# Varying a nanobody against usherin, side chain by side chain

The target is a fibronectin type-III domain of usherin: VPQNVGPLSVIPLSESYVVISWQPPSKPNGPNLRYELLRRKIQQPLASNPPEDLNRWHNIYSGTQWLYEDKGLSRFTTYEYMLFVHNSVGFTPSREVTVTTLAG

The starting nanobody, numbered sequentially along its chain, is: QLQLQESGPGLVKPSETLSLTCTVSGGSVSSPDYFWGWIRQPPGKGLEWIGHIYSDGVTFYNPSLENRVTISVDTSKNQFSLKLSSVTAADTAVYYCARYNINSLSLDDLDFDYRGQGTLVTVSS

The two are predicted to dock like this:
Amino acid sequence: VPQNVGPLSVIPLSESYVVISWQPPSKPNGPNLRYELLRRKIQQPLASNPPEDLNRWHNIYSGTQWLYEDKGLSRFTTYEYMLFVHNSVGFTPSREVTVTTLAG
Amino acid sequence: QLQLQESGPGLVKPSETLSLTCTVSGGSVSSPDYFWGWIRQPPGKGLEWIGHIYSDGVTFYNPSLENRVTISVDTSKNQFSLKLSSVTAADTAVYYCARYNINSLSLDDLDFDYRGQGTLVTVSS
């Protein structure tokens, strides 16, 4: 599995837009790295809900690039992101990072 | 108590499709805190991750196998399955189904919290 998976950089640019970036692991332990980016909503303004989406992880990106622009998010809403870094043996997760989108 | 049980044919002919089912008891494949995966161990080699599926049906596959792999979930039977097409002798392995707890994964470790006992699948004419 890949080793030394570094932290995610997560920058809220607006009420609906977050940029997530990372670096390839310093010990990939194989060729053909692939990434999975996961997101969940952990807190939202009171008037919105579906409770069934709260705390539920979604795979929002799969690919080889180490940058993702997450658009269409809800304003003033707290999201958590986690990255899986894969090689052909398996994968290694990153630490979770929490971000709140701007209020607008 | 959670149990995972692999089932399916132990012998598959070359060029055919390997098909396995994992039956989950003591838990639910629909739980949002987990994802479900298939791993295998070829004779004399280490474990190889095949792919996984989330409770909402999204899948992610090992790039070396992705053109031949389908993983699916059947919530009515509380099962998830693996299909691996166009098999060769290189696909002979012990196959395991596994559960991963998204909230307790380690930064330095790929770690399922439960695995089945495994089932040997031999690809031979």

All structures and effects on binding here come from a computer model's assessment of the interface, not from measurement.

## CDR2 and CDR3 against the target's strands

The first design makes the replacement Y54K in the binder's CDR2, where the tyrosine hydrogen-bonds to target E36 and rests against E36, L38 and N59. In a word, the prediction for Y54K is worse, so the starting design remains the incumbent, the best so far. The model cannot place the variant reliably. Lysine could in principle pair with the glutamate, but a flexible chain is probably a poor substitute for a broad ring.

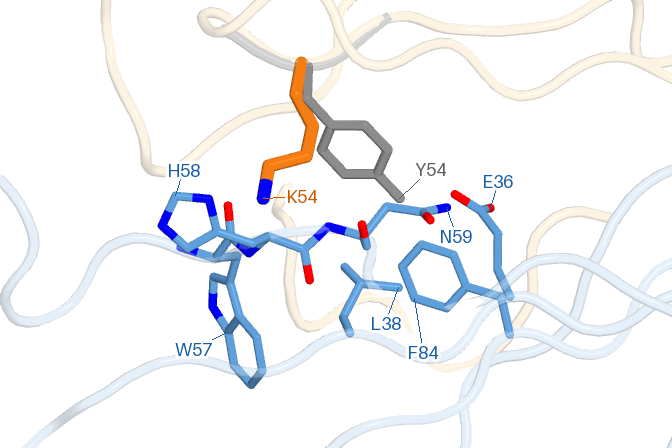
Y54K laid onto the incumbent's pose near target E36, L38 and N59, with the old side chain gray, the new one orange and target residues blue. Each close-up shows one of several predicted models, with close polar atoms joined by dashes; some don't hold up in repeat predictions, and the text doesn't count them.

N103R changes a CDR3 asparagine that hydrogen-bonds to target R40 and W57. On this prediction, N103R would make binding weaker. No dependable arrangement of the complex emerges, but a longer, positively charged side chain beside target R40 is a plausible problem.

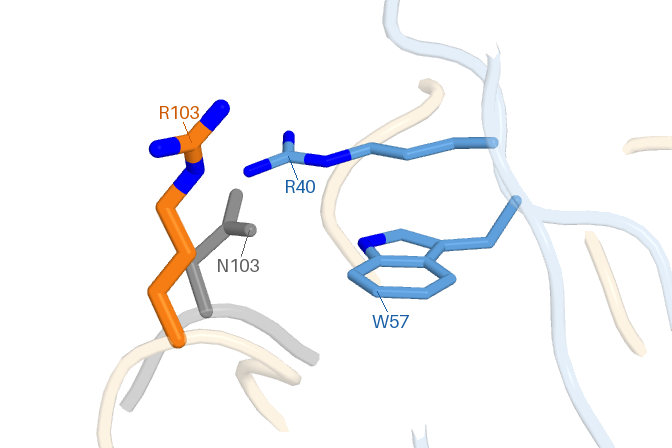
N103R beside target R40 and W57.

Back in CDR2, F60I replaces a phenylalanine lying against target E36, S62 and H86. Once F60I is introduced, the modelled interaction weakens. The binder's position becomes uncertain. Isoleucine is still hydrophobic, which suggests that the size and flatness of the ring matter too.

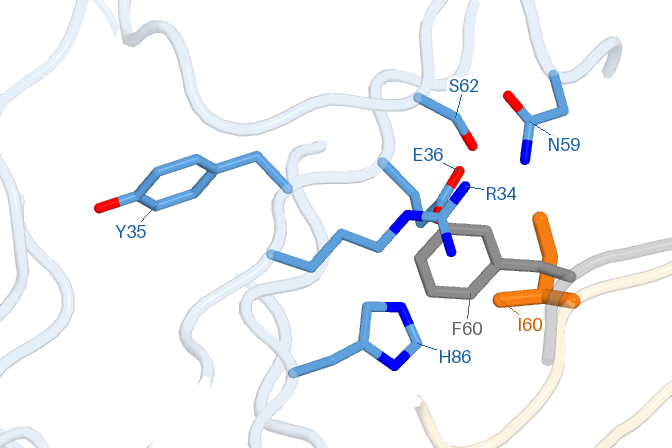
F60I among target R34, E36, S62 and H86.

Y54I puts a hydrophobic residue in place of the tyrosine that meets target E36, L38 and N59. With Y54I, the binder is expected to bind less tightly. There is no trustworthy structure to inspect, but isoleucine and lysine both lack the ring and its hydroxyl, and either loss could account for both results.

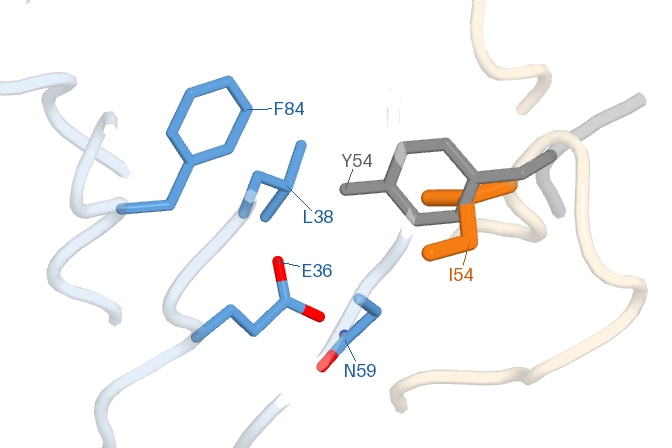
Y54I with target E36, L38, N59 and F84.

S106M alters a CDR3 serine that only grazes target P93. Predicted binding with S106M improves greatly, and this design becomes the incumbent. The methionine also only grazes P93. Elsewhere, binder W49 trades target G90 for F91, binder P63 picks up target N32 and N87, and binder D56 loses its hydrogen bond to target H58. The binder may sit a little differently, but the local contacts do not explain so large a gain.

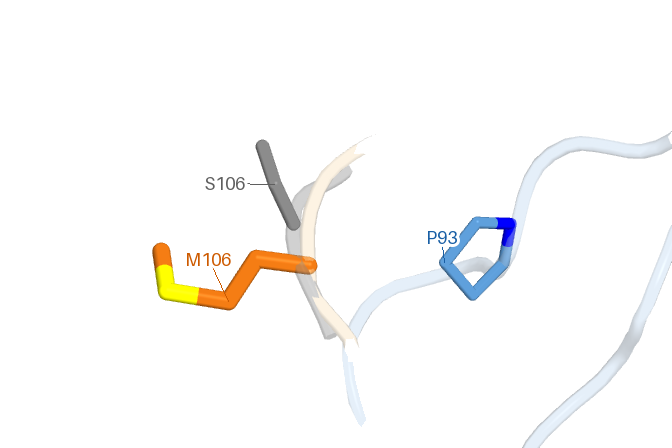
S106M next to target P93.

F60Y adds a hydroxyl to the CDR2 ring that, in the new incumbent, touches target R34, E36, S62 and H86. The computed verdict on F60Y, put briefly, is much worse. The model finds no convincing way to seat the binder. Perhaps the ring fits so closely that a hydroxyl has neither room nor a suitable partner.

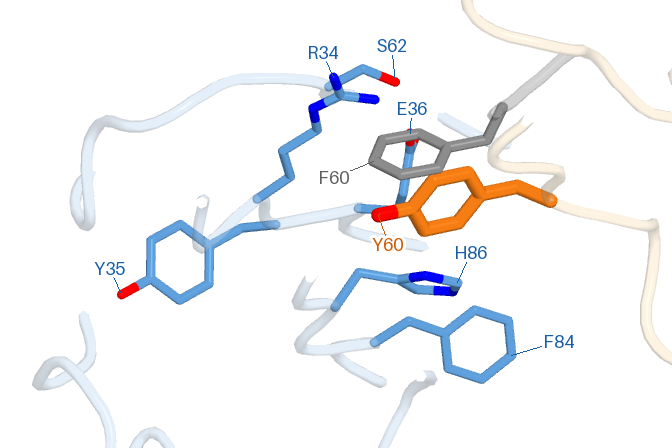
F60Y among target R34, E36, S62 and H86.

## CDR1 and CDR3 around target W57, F91 and P93

I102Y replaces a CDR3 isoleucine that sits against target L38 and W57. On this prediction, I102Y would leave binding about the same, and the incumbent stays. The tyrosine touches the same residues. Binder W49, Y54 and Y100 gain contact with target G90, F84 and F91, respectively, while binder P63 leaves target N87 and binder N103 loses its hydrogen bonds to target R40 and W57. The gains and losses may simply cancel.

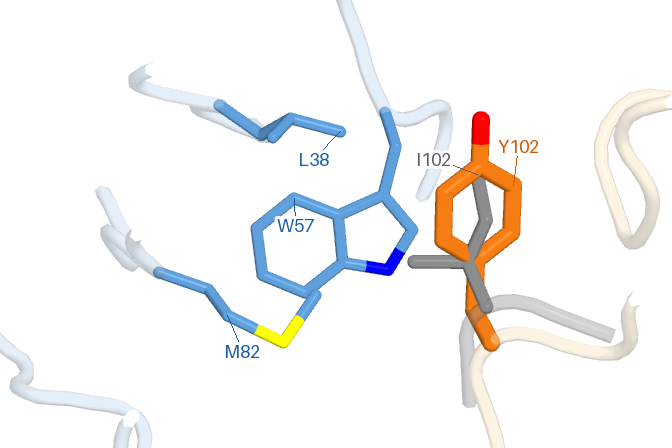
I102Y with target L38, W57 and M82.

The next design is P32W/Y100F/I102Y. In the incumbent, CDR1's P32 contacts target R56, while in CDR3, Y100 brushes target F91 and I102 meets target L38 and W57. Once these replacements are introduced, the predicted interaction strengthens, and all three are carried forward alongside M106.

Binder W32 reaches target H58 as well as R56, F100 settles against target F91, and Y102 keeps the isoleucine's partners. Binder W49 gains a backbone hydrogen bond with target V89 and contact with G90, and binder L107 meets target P93. Binder P63 lets go of target N32 and N87, and binder N103 loses its bond to target R40. Tryptophan offers a wide face for arginine and histidine to lie against, and phenylalanine suits a nonpolar aromatic neighbor. Since I102Y was neutral alone, the other two may matter more, but no single replacement can take the credit.

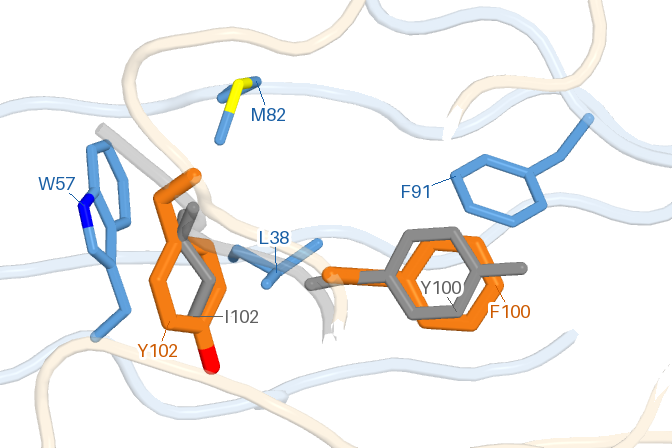
I102Y and Y100F with target L38, W57, M82 and F91.

M106S restores the original serine where methionine makes only glancing contact with target P93. With M106S, the binder is expected to bind more tightly, making this the new incumbent. Serine is just as marginal against P93, although neighboring binder L107 gains contact with target R95. Methionine was favored earlier and serine is favored now, so the effect seems to depend on the rest of the binder, possibly through the shape of CDR3.

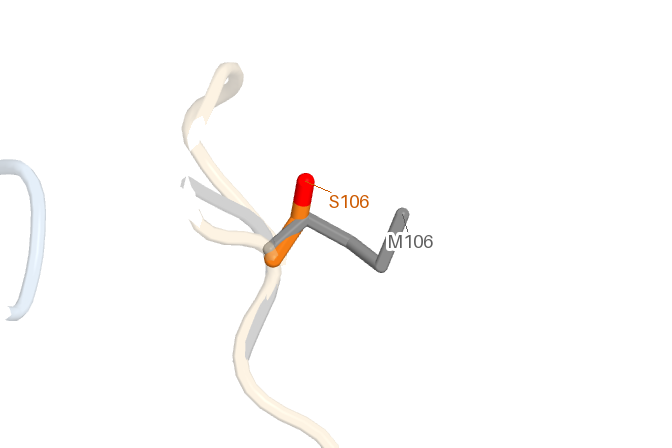
M106S, with no target residue close enough to be drawn.

## CDR1, CDR2 and neighbors, from target R34 to H58

F60Y is now tried in this background, where the phenylalanine still lies against target R34, E36, S62 and H86. Computed binding with F60Y worsens sharply. Again no reliable complex forms in the model, suggesting that the trouble with the hydroxyl is local to this site.

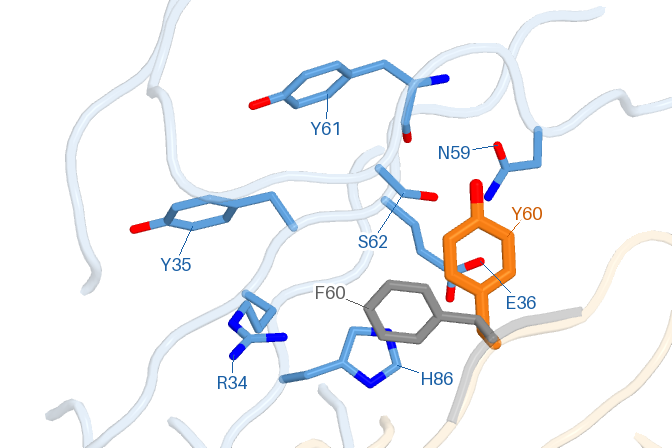
F60Y laid onto the incumbent's pose near target R34, E36, S62 and H86.

W32R/V58F/L107F changes all three binder loops. W32 covers target R56 and H58, V58 touches target N59, and L107 leans on target P93 and R95. In short, the forecast for this trio is far worse. The binder has no clear placement. Arginine could be repelled by target R56, and either phenylalanine could be too bulky, but this design cannot separate those effects.

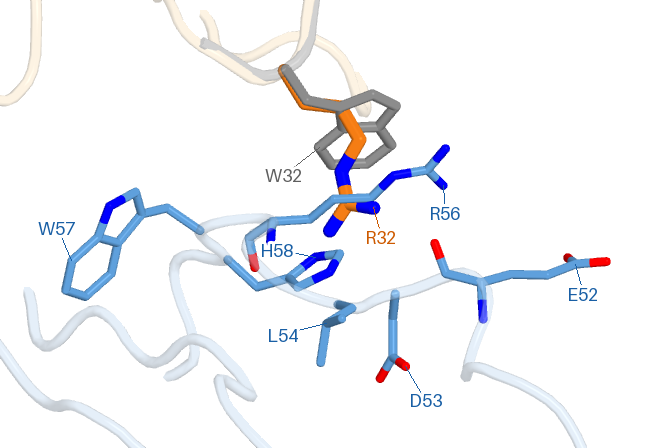
W32R laid onto the incumbent's pose near target R56, W57 and H58.

In S31D/D56S/F100Y, the binder's S31 has no consistent target contact, its D56 skims target H58, and its F100 presses on target F91. On this prediction, the combination would make binding much weaker. The modelled complex is too uncertain to show why. The design moves a negative charge and returns a hydroxyl to the ring beside target F91, and any of the replacements could be responsible.

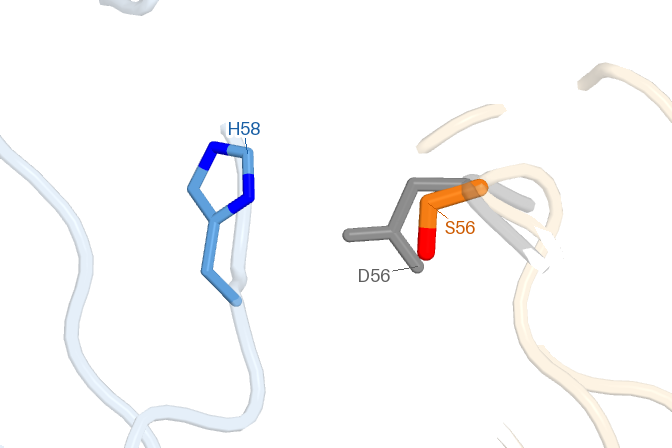
D56S laid onto the incumbent's pose beside target H58.

Y102R replaces the CDR3 tyrosine resting on target L38 and W57. Once Y102R is introduced, the modelled interaction weakens severely, and no credible binding geometry remains. Isoleucine and tyrosine both serve here, so this patch probably needs nonpolar surface and tolerates a charge poorly.

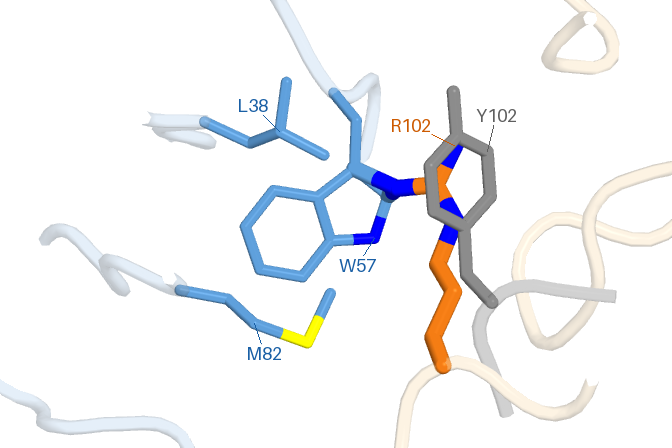
Y102R with target L38, W57 and M82.

F60N puts a small amide where the binder's ring meets target R34, E36, S62 and H86. With F60N, the binder is expected to bind far less tightly. The model cannot settle on a position for it. Although these target residues are polar, their carbon atoms and the histidine ring offer a packing surface that asparagine is likely too small and polar to cover.

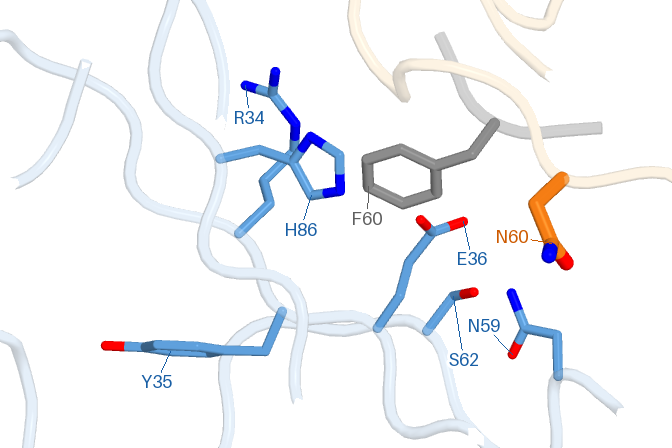
F60N among target R34, E36, S62 and H86.

D56E lengthens a CDR2 aspartate that scarcely reaches target H58. Predicted binding with D56E worsens greatly, leaving the binder's placement in doubt. So faint a contact does not explain the result. Aspartate may support the loop's turn in a way that glutamate cannot.

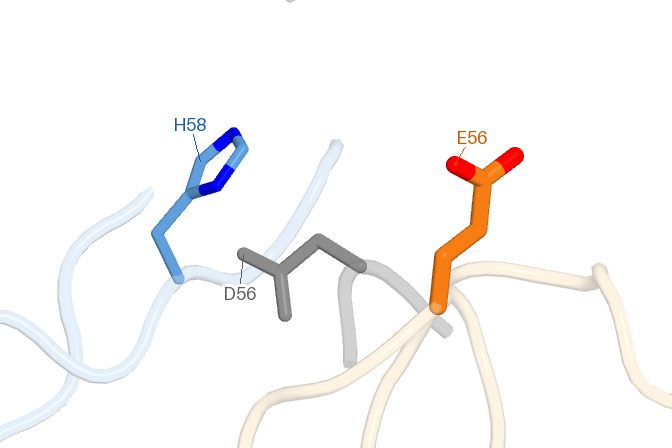
D56E laid onto the incumbent's pose beside target H58.

W32R now appears alone, removing the tryptophan that spans target R56 and H58. Summed up, the prediction for W32R is much worse. No well-defined complex results, so this replacement could by itself account for the outcome of W32R/V58F/L107F. Lost ring contact and a positive charge facing target R56 are the likely causes.

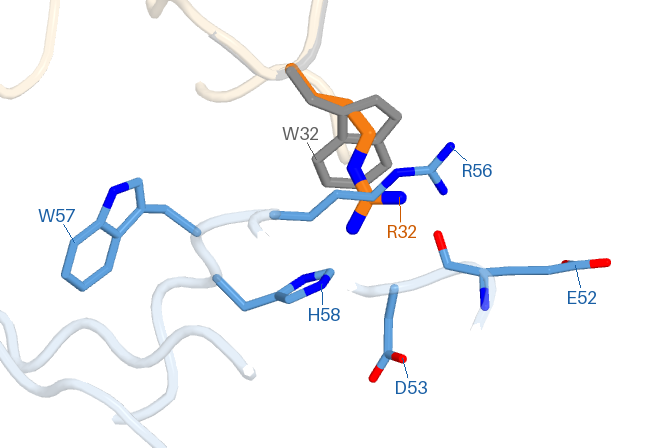
W32R laid onto the incumbent's pose near target D53, R56 and H58.

## The surface around target E36, F91 and T92

F35V/Y54D/F60Y alters three binder aromatics. F35 sits on target F84 and F91; Y54 hydrogen-bonds to target E36 and also touches L38, N59 and F84; and F60 meets target R34, E36, S62 and H86. On this prediction, the set would make binding far weaker. The model offers no reliable structure. F60Y is heavily penalized alone, so the others cannot be judged, though valine offers less surface and aspartate would face the like charge of target E36.

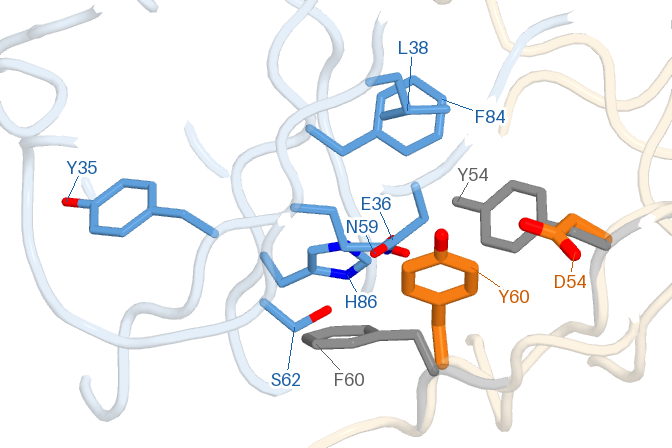
F60Y and Y54D laid onto the incumbent's pose near target E36, L38, N59 and H86.

H52W enlarges a CDR2 histidine that hydrogen-bonds to target E36 and contacts F91. Once H52W is introduced, the computed interaction weakens drastically. The binder finds no clear seat, perhaps because tryptophan is too large to fit here while keeping that hydrogen bond.

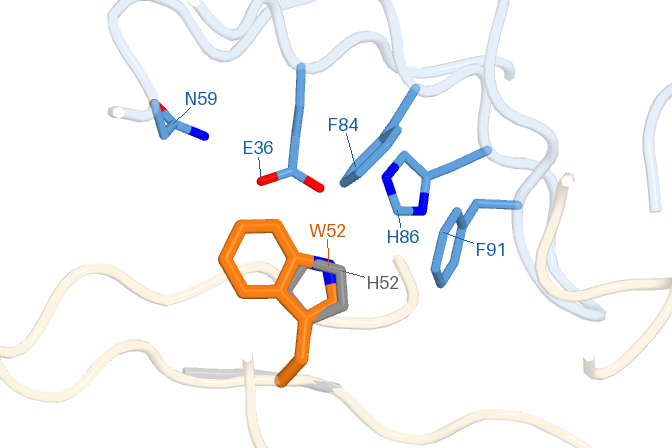
H52W laid onto the incumbent's pose near target E36, F84 and F91.

D108Y replaces a CDR3 aspartate in light contact with target V1 and T92. With D108Y, the binder is expected to bind less tightly. The tyrosine only brushes target V1, and binder L107 loses contact with target R95. The ring seems to add little packing of its own while disturbing its neighbor.

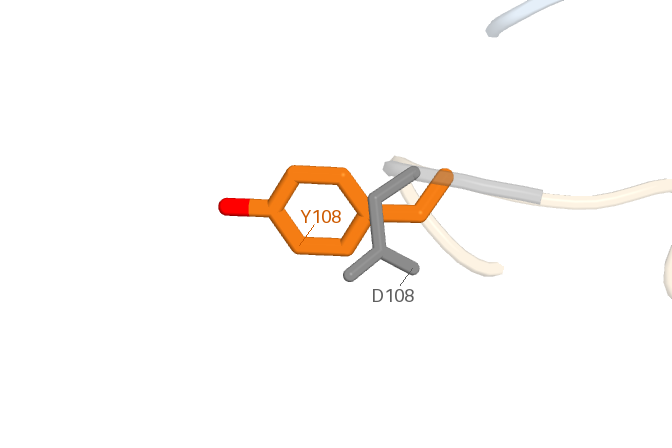
D108Y, with no target residue near enough to be drawn.

## The whole interface

The best design overall differs from the start by P32W/Y100F/I102Y, with serine back at position 106. Its interface is modelled with confidence, and it is predicted to bind far better than the start.

Its sequence is: QLQLQESGPGLVKPSETLSLTCTVSGGSVSSWDYFWGWIRQPPGKGLEWIGHIYSDGVTFYNPSLENRVTISVDTSKNQFSLKLSSVTAADTAVYYCARFNYNSLSLDDLDFDYRGQGTLVTVSS

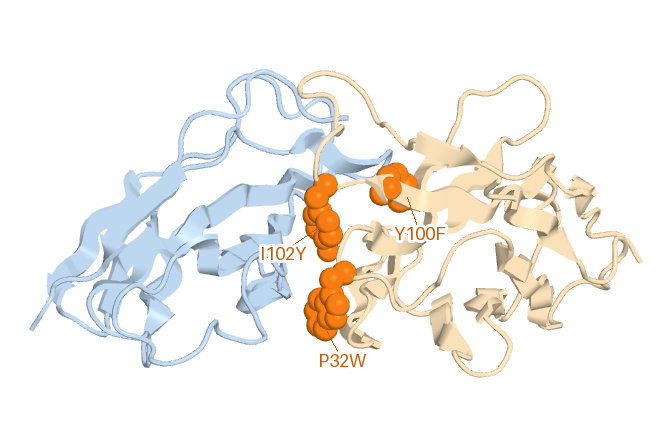
The final complex, with the target pale blue, the binder pale orange and the side chains that differ from the start as orange spheres.

The predictions favor a binder that lays aromatic side chains across this target's strands. In CDR2, that means keeping H52 and Y54, which both hydrogen-bond to target E36, and phenylalanine at 60, where isoleucine, asparagine and even tyrosine fare worse. Binder F35, W49, F100 and L110 gather around target F91, while binder L105 and L107 cover target P93. The framework adds a hydrogen bond from N62 to target S88 and a salt bridge from E66 to target R34, though neither is tested by a replacement.

Near target R56, W57 and H58, the favored combination has tryptophan at binder position 32 and a largely nonpolar side chain at 102. The predictions argue against arginine at binder positions 32, 102 and 103, against tryptophan at 52, and against losing the tyrosine at 54. They also counsel care where contact is faint: the binder's aspartates at 56 and 108 do better than the larger residues tried, and the preferred residue at 106 depends on the rest of the design.